The target was thioredoxin.

Target sequence: MSEQIKHISDASFEQDVVKSDKPVLLDFWAEWCGPCKMIAPILDEVAKDYGDKLQIAKINVDENQATPAKFGVRGIPTLILFKNGAVAAQKVGALSKSQLTAFLDSHL

Starting minibinder: QNPFRGMSEREKRDYIIRLLERLAERVRRNGGSSRELEEMERRILRNLYDMVFDDQEFAREIYRRMKEIIREFRRSQ

Predicted complex (target, then binder):
């Protein structure tokens, strides 16, 4: 349940991120993005490690233009951590698992 | 092995543009099966990934054009 990565859209962003009962790590990605593909298995691992503490979500920027624009996402991958519907932190670029874990632990 | 090791950005762009042109030509000739076109699509995607373009807008544009060609094929079926 919370271990599953949720694929969201501009239309579902409010419900899935803003109204979420727990922190959401939102991954902005695209099919053509090599570094985005490199972090995908890391996100799978982190989703399992953090369980109910965190929801990981992904938004495809080719299919959804409003959310990336709203948050000023210019390069991908971009990871934004939302807490209580607000931006708590962000990182641009691919990360190792240890870098992602450190980032999350600093802001959860 | 990575056959693109040592290629310049221009050489990488030229190579992937040629792959896109082959896909477009196959669709224009009304040749190839859905399976064959899916394999050509996967090859283009893998090359976009493996070449790690510094210019993300170029990679996005190749992807956009590829999807357009595939959509045209599906409409003609």
């Amino acid at each position: 349940m919370s271990e599953q990565i949720k694929h969201i859209s501009d239309a579902s962003f409010e419900q899935d991120v803003v109204k979420s009962d727990k922190p959401v790590l939102l991954d902005f990605w695209a099919e053509w993005c090599g570094p985005c593909k490199m972090i995908a298995p890391i996100l799978d691992e982190v989703a399992k490690d953090y369980g109910d503490k965190l929801q990981i979500a992904k938004i495809n920027v080719d299919e959804n233009q409003a959310t990336p624009a709203k948050f000023g996402v210019r390069g991908i991958p971009t990871l934004i951590l939302f807490k209580n519907g607000a931006v708590a932190a962000q990182k641009v670029g691919a990360l190792s698992k240890s870098q992602l874990t450190a980032f999350l632990d600093s802001h959860l | 092995q990575n056959p693109f090791r040592g290629m310049s950005e221009r050489e990488k762009r030229d190579y992937i543009i040629r792959l896109l042109e082959r896909l477009a030509e196959r669709v224009r000739r009304n040749g190839g099966s859905s399976r064959e076109l899916e394999e050509m699509e996967r090859r283009i995607l893998r090359n976009l990934y493996d070449m790690v373009f510094d210019d993300q807008e170029f990679a996005r544009e190749i992807y956009r054009r590829m999807k357009e060609i595939i959509r045209e094929f599906r409409r003609s079926q």

All structures and binding changes described here came from computation, and none was observed experimentally.

## Step 1: L48F, Y49I, R60K

Tried L48F, Y49I and R60K together; predicted binding dropped. In the parent (the best design so far), L48 grazed target W32, Y49 lay against target G34 and K37, and R60 rested on W32. The variant had no reliable pose, and no single substitution could be blamed.

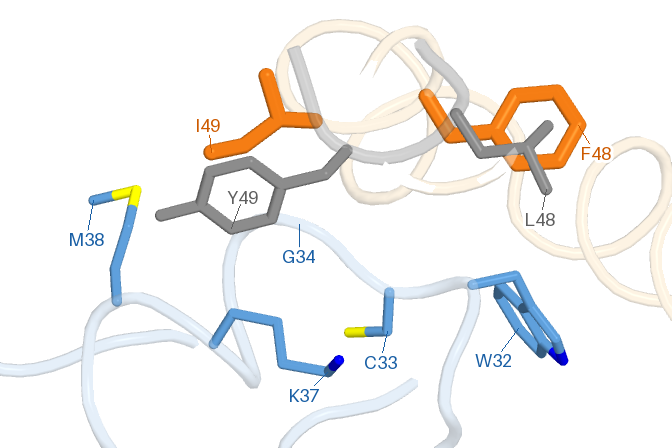
Y49I and L48F near target W32, G34 and K37, overlaid on the parent's pose, with old side chains gray, new ones orange and target residues blue. These views use one predicted model apiece and draw its polar contacts as dashes; the text goes by what most predictions agree on, which may be fewer bonds.

## Step 2: Y63H

For Y63H, the computed call was weaker binding than the parent's. Y63, on binder helix 3, had leaned on target E31 and W32. With histidine there was no dependable placement, perhaps because this particular interface relied on the larger ring.

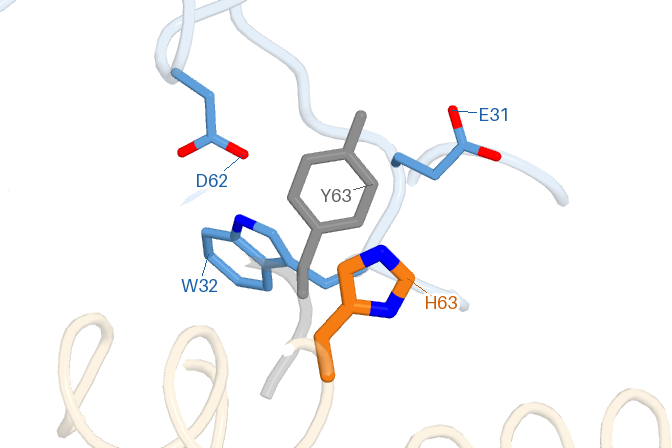
Y63H beside target E31, W32 and D62.

## Step 3: L45A, A59V, Y63K

The verdict on L45A, A59V and Y63K was reduced predicted binding. L45 had only brushed target E31, while A59 and Y63 both touched target W32. Losing a ring and enlarging the alanine may have spoiled that fit, but the pose was too uncertain to tell.

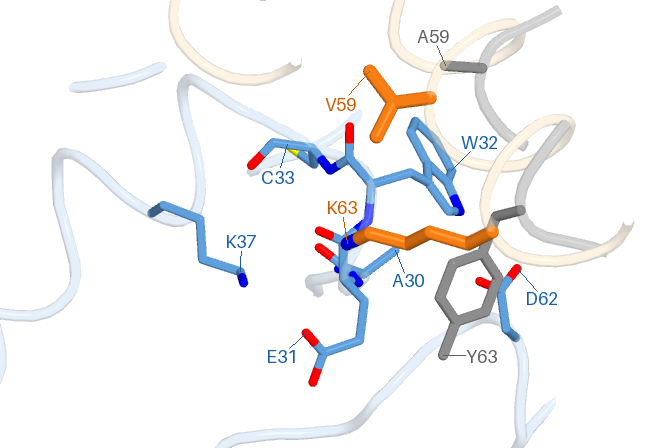
Y63K and A59V near target E31 and W32, overlaid on the parent's pose.

## Step 4: Y49Q

What Y49Q did, basically, was boost predicted binding by a lot, making it the new parent. On binder helix 2, glutamine kept tyrosine's packing against target G34 and K37, reached W32, and added hydrogen bonds to K37 and the E31 backbone. Binder L45 also settled against E31. An amide can both donate and accept hydrogen bonds, which probably suited this spot between a backbone and a lysine.

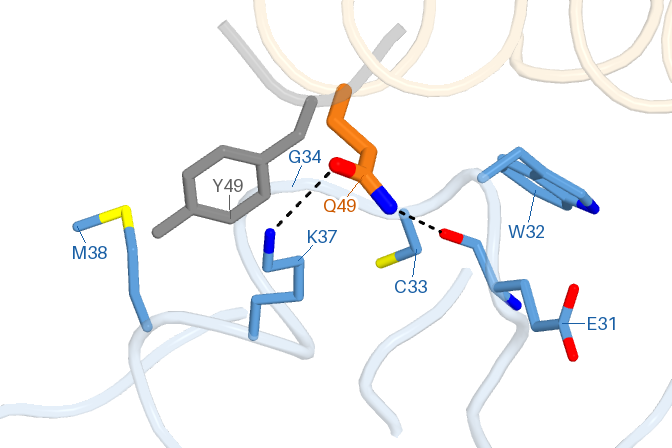
Y49Q among target E31, W32, G34 and K37.

## Step 5: L45I

Relative to the parent, L45I improved modelled binding, and it was kept. Leucine on binder helix 2 had touched target E31 and W32, whereas isoleucine touched only E31. The contacts alone did not explain the gain.

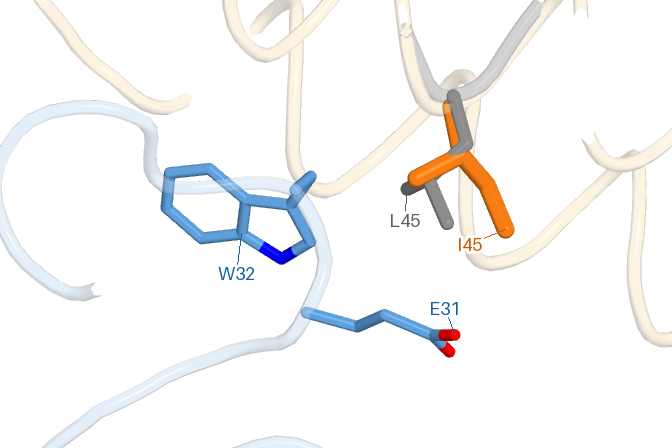
L45I next to target E31 and W32.

## Step 6: R60V

The R60V variant was predicted to bind far less tightly than the parent. Valine on helix 3 still touched target W32, as arginine had, but the binder shifted position. A short, branched side chain probably could not support the tryptophan in the same way as arginine's long one.

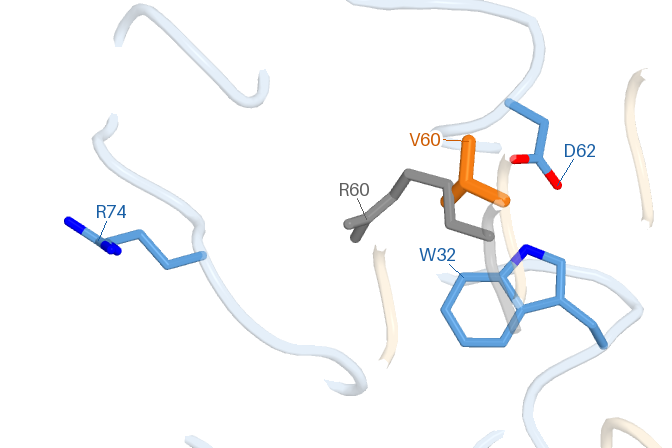
R60V with target W32, D62 and R74.

## Step 7: L37I, N47D, Y63H

Tried L37I, N47D and Y63H together; computed binding rose, and all three entered the parent. Binder positions 37 and 47 had no persistent target contact before or after. H63 kept tyrosine's hydrogen bond to target E31 and its packing on E31 and W32, but no longer touched D62. Elsewhere, binder K67 gained a salt bridge with E31, and Q49's hydrogen bond to target K37, which had come and gone, returned.

Y63H alone had hurt in step 2, so its companions or the newer parent evidently mattered. The credit could not be divided.

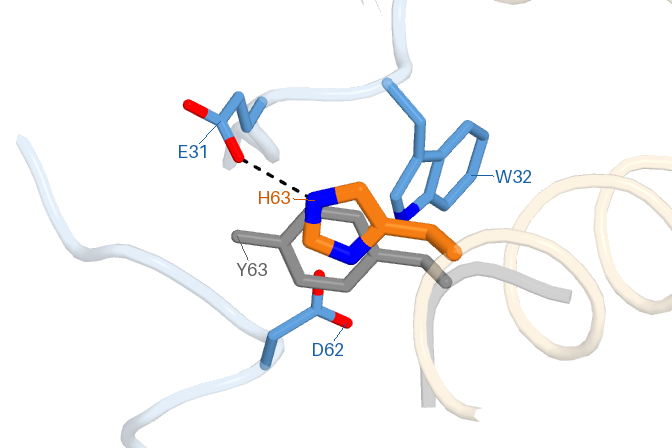
Y63H alongside target E31, W32 and D62.

## Step 8: I45V

For I45V, the predicted call was roughly unchanged binding, so the parent kept isoleucine. Both side chains packed against target E31, suggesting that isoleucine's extra carbon added little.

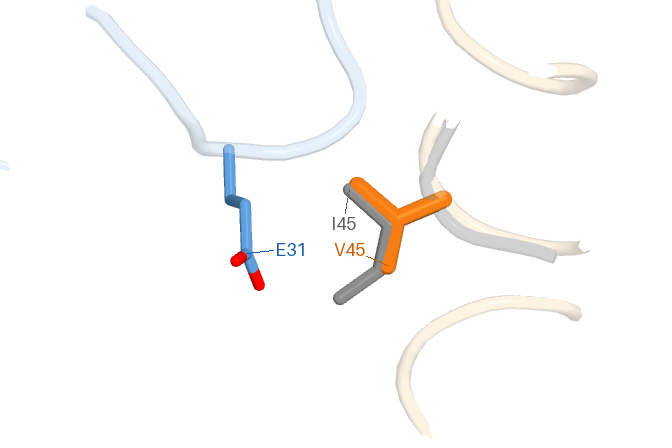
I45V beside target E31.

## Step 9: L48Y, Q49E, Q56L

The computed verdict on L48Y, Q49E and Q56L was sharply reduced binding. In the parent, L48 rested on target W32, Q49 hydrogen-bonded to target E31 and K37, and Q56 to the backbone of target I76. No trustworthy pose remained. Neither glutamate nor leucine normally donates a side-chain hydrogen bond, which may have contributed.

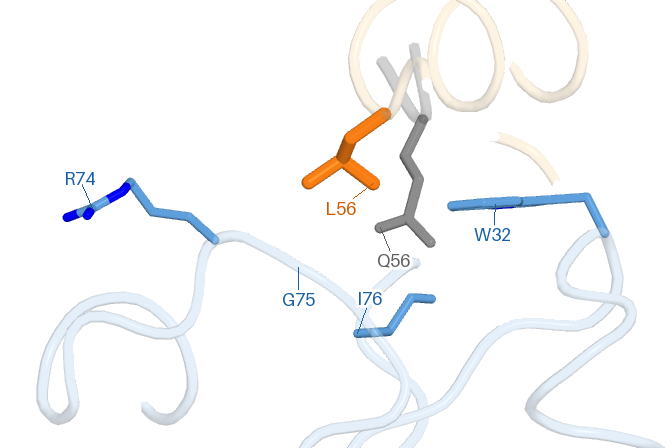
Q56L near target W32 and I76, overlaid on the parent's pose.

## Step 10: L48F, Q56F, R60F

What L48F, Q56F and R60F did together was cut predicted binding heavily. All three original residues had touched target W32, and in this parent R60 also formed a salt bridge with target D62. The variant could not be placed with confidence. Phenylalanines could replace neither that bridge nor Q56's hydrogen bond, and they may have crowded the tryptophan.

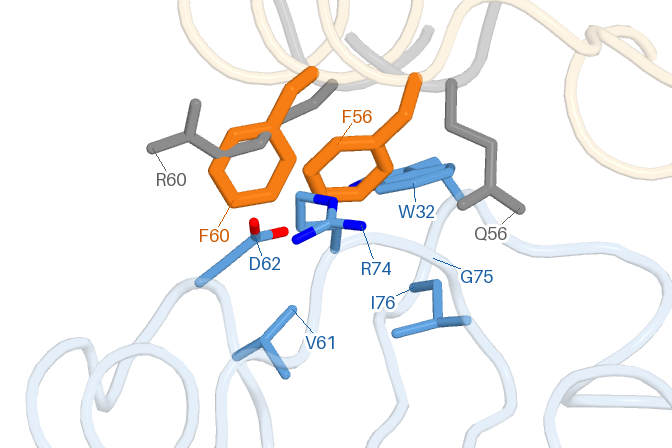
Q56F and R60F near target W32, D62 and I76, overlaid on the parent's pose.

## Step 11: I45F

Relative to the parent, I45F greatly reduced modelled binding. Phenylalanine still packed against target E31, but binder K67 lost its salt bridge to that glutamate. The ring may have disturbed E31 where the more compact isoleucine and valine fitted.

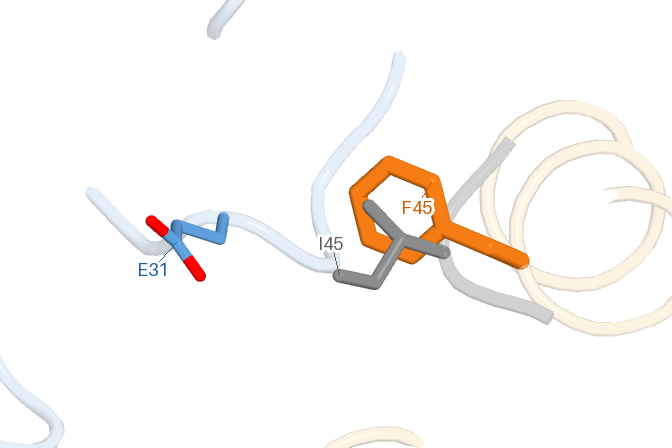
I45F beside target E31.

## Step 12: L48D

The L48D variant was expected to bind far less tightly than the parent. L48, on helix 2, had given target W32 a nonpolar surface to lie against, and aspartate left no credible pose. A short, charged side chain was probably a poor partner for the indole ring.

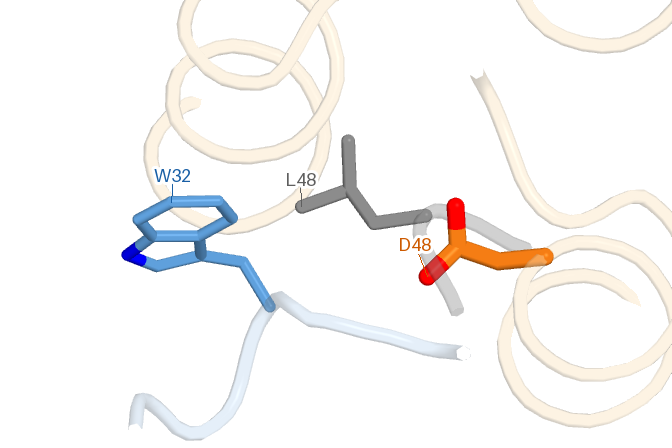
L48D next to target W32.

## Step 13: Q49Y, Q56L, R60P

Tried Q49Y, Q56L and R60P; predicted binding fell steeply, with no reliable pose. The substitutions undid step 4, removed the amide that bonded to target I76, and took away the charge paired with target D62. Proline may also have distorted helix 3.

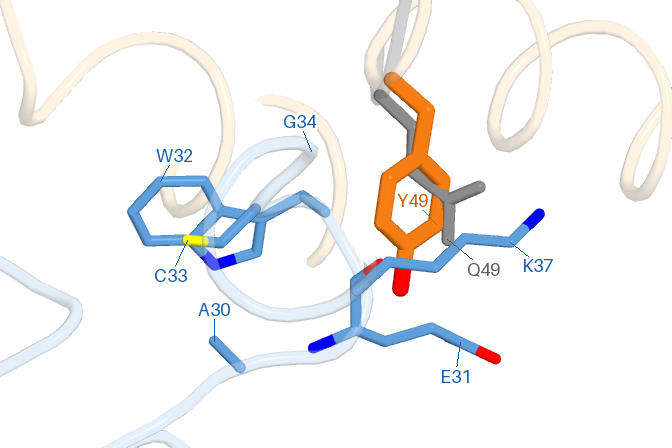
Q49Y near target E31, W32, G34 and K37, overlaid on the parent's pose.

## Step 14: L48P, Q49E, H63Q

For L48P, Q49E and H63Q, the computed call was much weaker binding. All three parent residues had touched target W32, and Q49 and H63 had hydrogen-bonded to target E31. The variant's placement was uncertain. Proline in helix 2 and an acid near E31 were both plausible culprits.

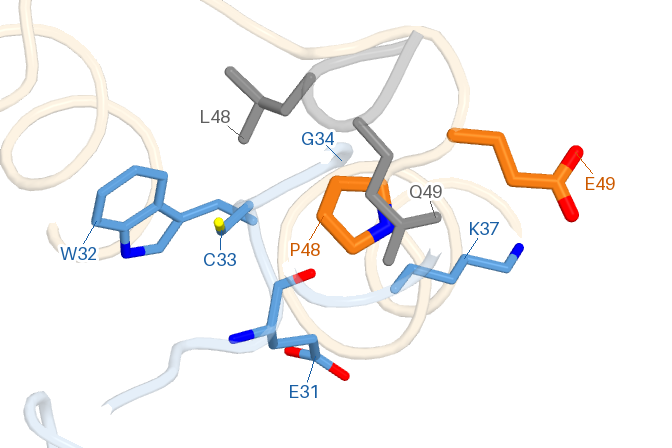
Q49E and L48P near target E31, W32 and K37, overlaid on the parent's pose.

## Step 15: Q56W

The verdict on Q56W was greatly reduced predicted binding. Q56, on helix 3, had packed against target W32 and I76 while hydrogen-bonding to the I76 backbone. Tryptophan gave no convincing pose, probably because its rigid bulk could not reproduce that arrangement.

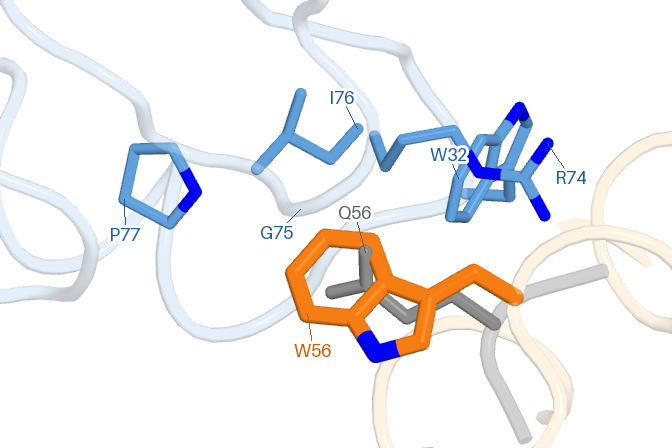
Q56W among target W32, G75 and I76.

## Step 16: V52N, A59Q, H63Y

What V52N, A59Q and H63Y did was lower modelled binding sharply. The binder moved, and loop residue 52 went from packing on target P35 to grazing target V92. Q59 still touched target W32, as alanine had. Y63 lay against W32 and P35 without histidine's hydrogen bond to target E31, and binder K67 lost its salt bridge. Giving up those E31 interactions probably hurt, whichever substitution caused the move.

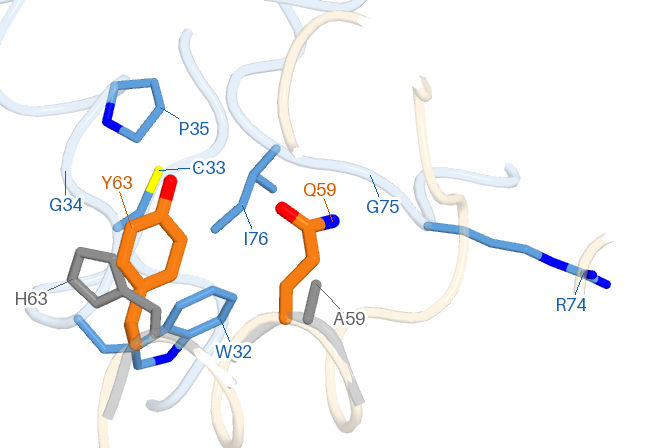
H63Y and A59Q near target W32 and P35, with the parent overlaid on the new pose.

## Step 17: R18S

Relative to the parent, R18S did essentially nothing to predicted binding, and it was not kept. Neither residue at this helix 1 position made lasting contact with the target.

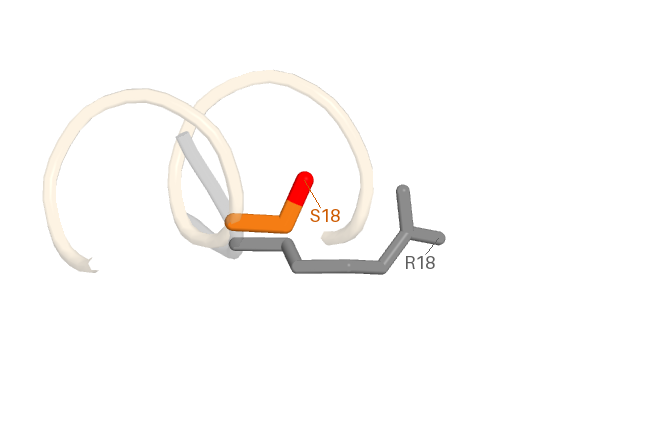
R18S, with no target residue near enough to draw.

## Step 18: Q49E, V52I, K67E

The variant carrying Q49E, V52I and K67E was predicted to bind far less tightly than the parent. Q49 and K67 had made polar contacts with target E31, and V52 had rested on target P35. No dependable pose emerged. The new glutamates may have been repelled by E31, though neither was tested alone.

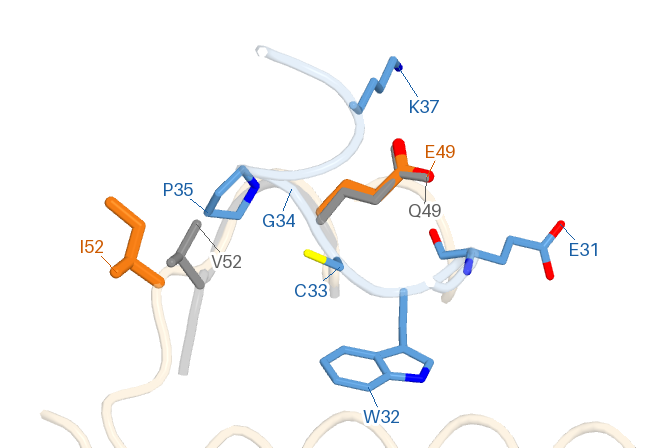
Q49E and V52I near target E31, P35 and K37, overlaid on the parent's pose.

## Step 19: Q56M

Tried Q56M; computed binding dropped a long way. Methionine, similar in size to glutamine, kept the packing on target W32 and I76 but lost the hydrogen bond to the I76 backbone. This suggested that the bond mattered and that filling the space was not enough, consistent with the other replacements at position 56.

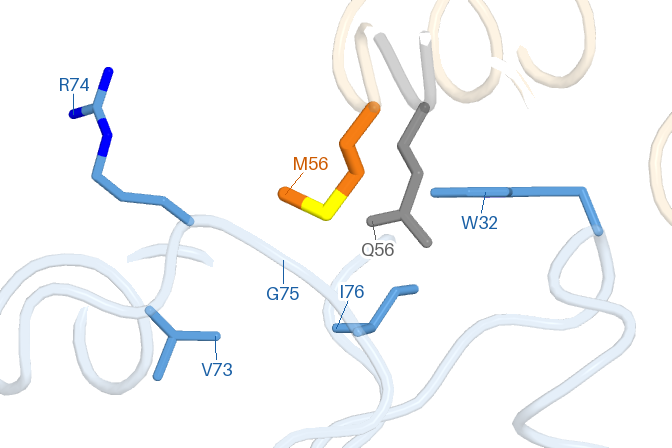
Q56M among target W32, G75 and I76.

## The final design and what thioredoxin wanted

The best design came from step 7 and carried L37I, L45I, N47D, Y49Q and Y63H. It had a confidently modelled interface and far better predicted binding than the start.

Final sequence: QNPFRGMSEREKRDYIIRLLERLAERVRRNGGSSREIEEMERRIIRDLQDMVFDDQEFAREIHRRMKEIIREFRRSQ

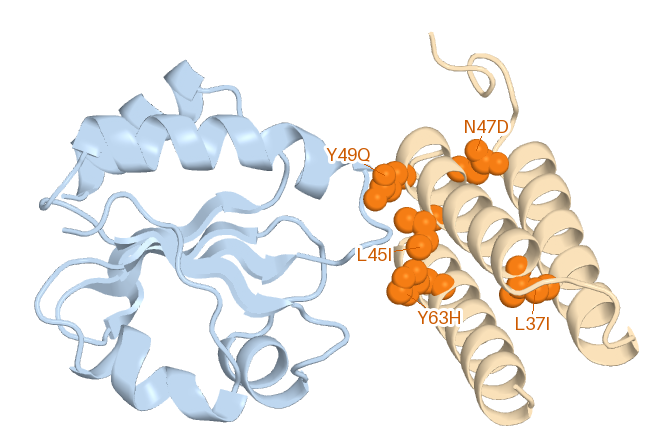
The final complex, with thioredoxin pale blue, the binder pale orange and side chains differing from the start as orange spheres.

The predictions favored surrounding target W32 with binder L48, Q49, Q56, A59, R60 and H63, and anchoring that packing with polar contacts. Glutamine suited position 49, where it bonded to target K37 and the E31 backbone, and position 56, where it reached the target I76 backbone. Position 48 appeared to need a nonpolar side chain, and position 60 a long one, with arginine also pairing with target D62.

Around target E31, the predictions favored compact isoleucine or valine at binder position 45. The hydrogen bond from H63, the salt bridge from K67 and the packing of V52 on target P35 completed the best interface, although their individual worth was not isolated, and histidine had hurt in the starting design.

The clearest things to avoid, as predicted, were phenylalanine at binder position 45, aspartate at 48, valine at 60, and methionine or tryptophan at 56. Prolines in the binding helices and acids facing target E31 also looked unfavorable, but were only tried in combinations.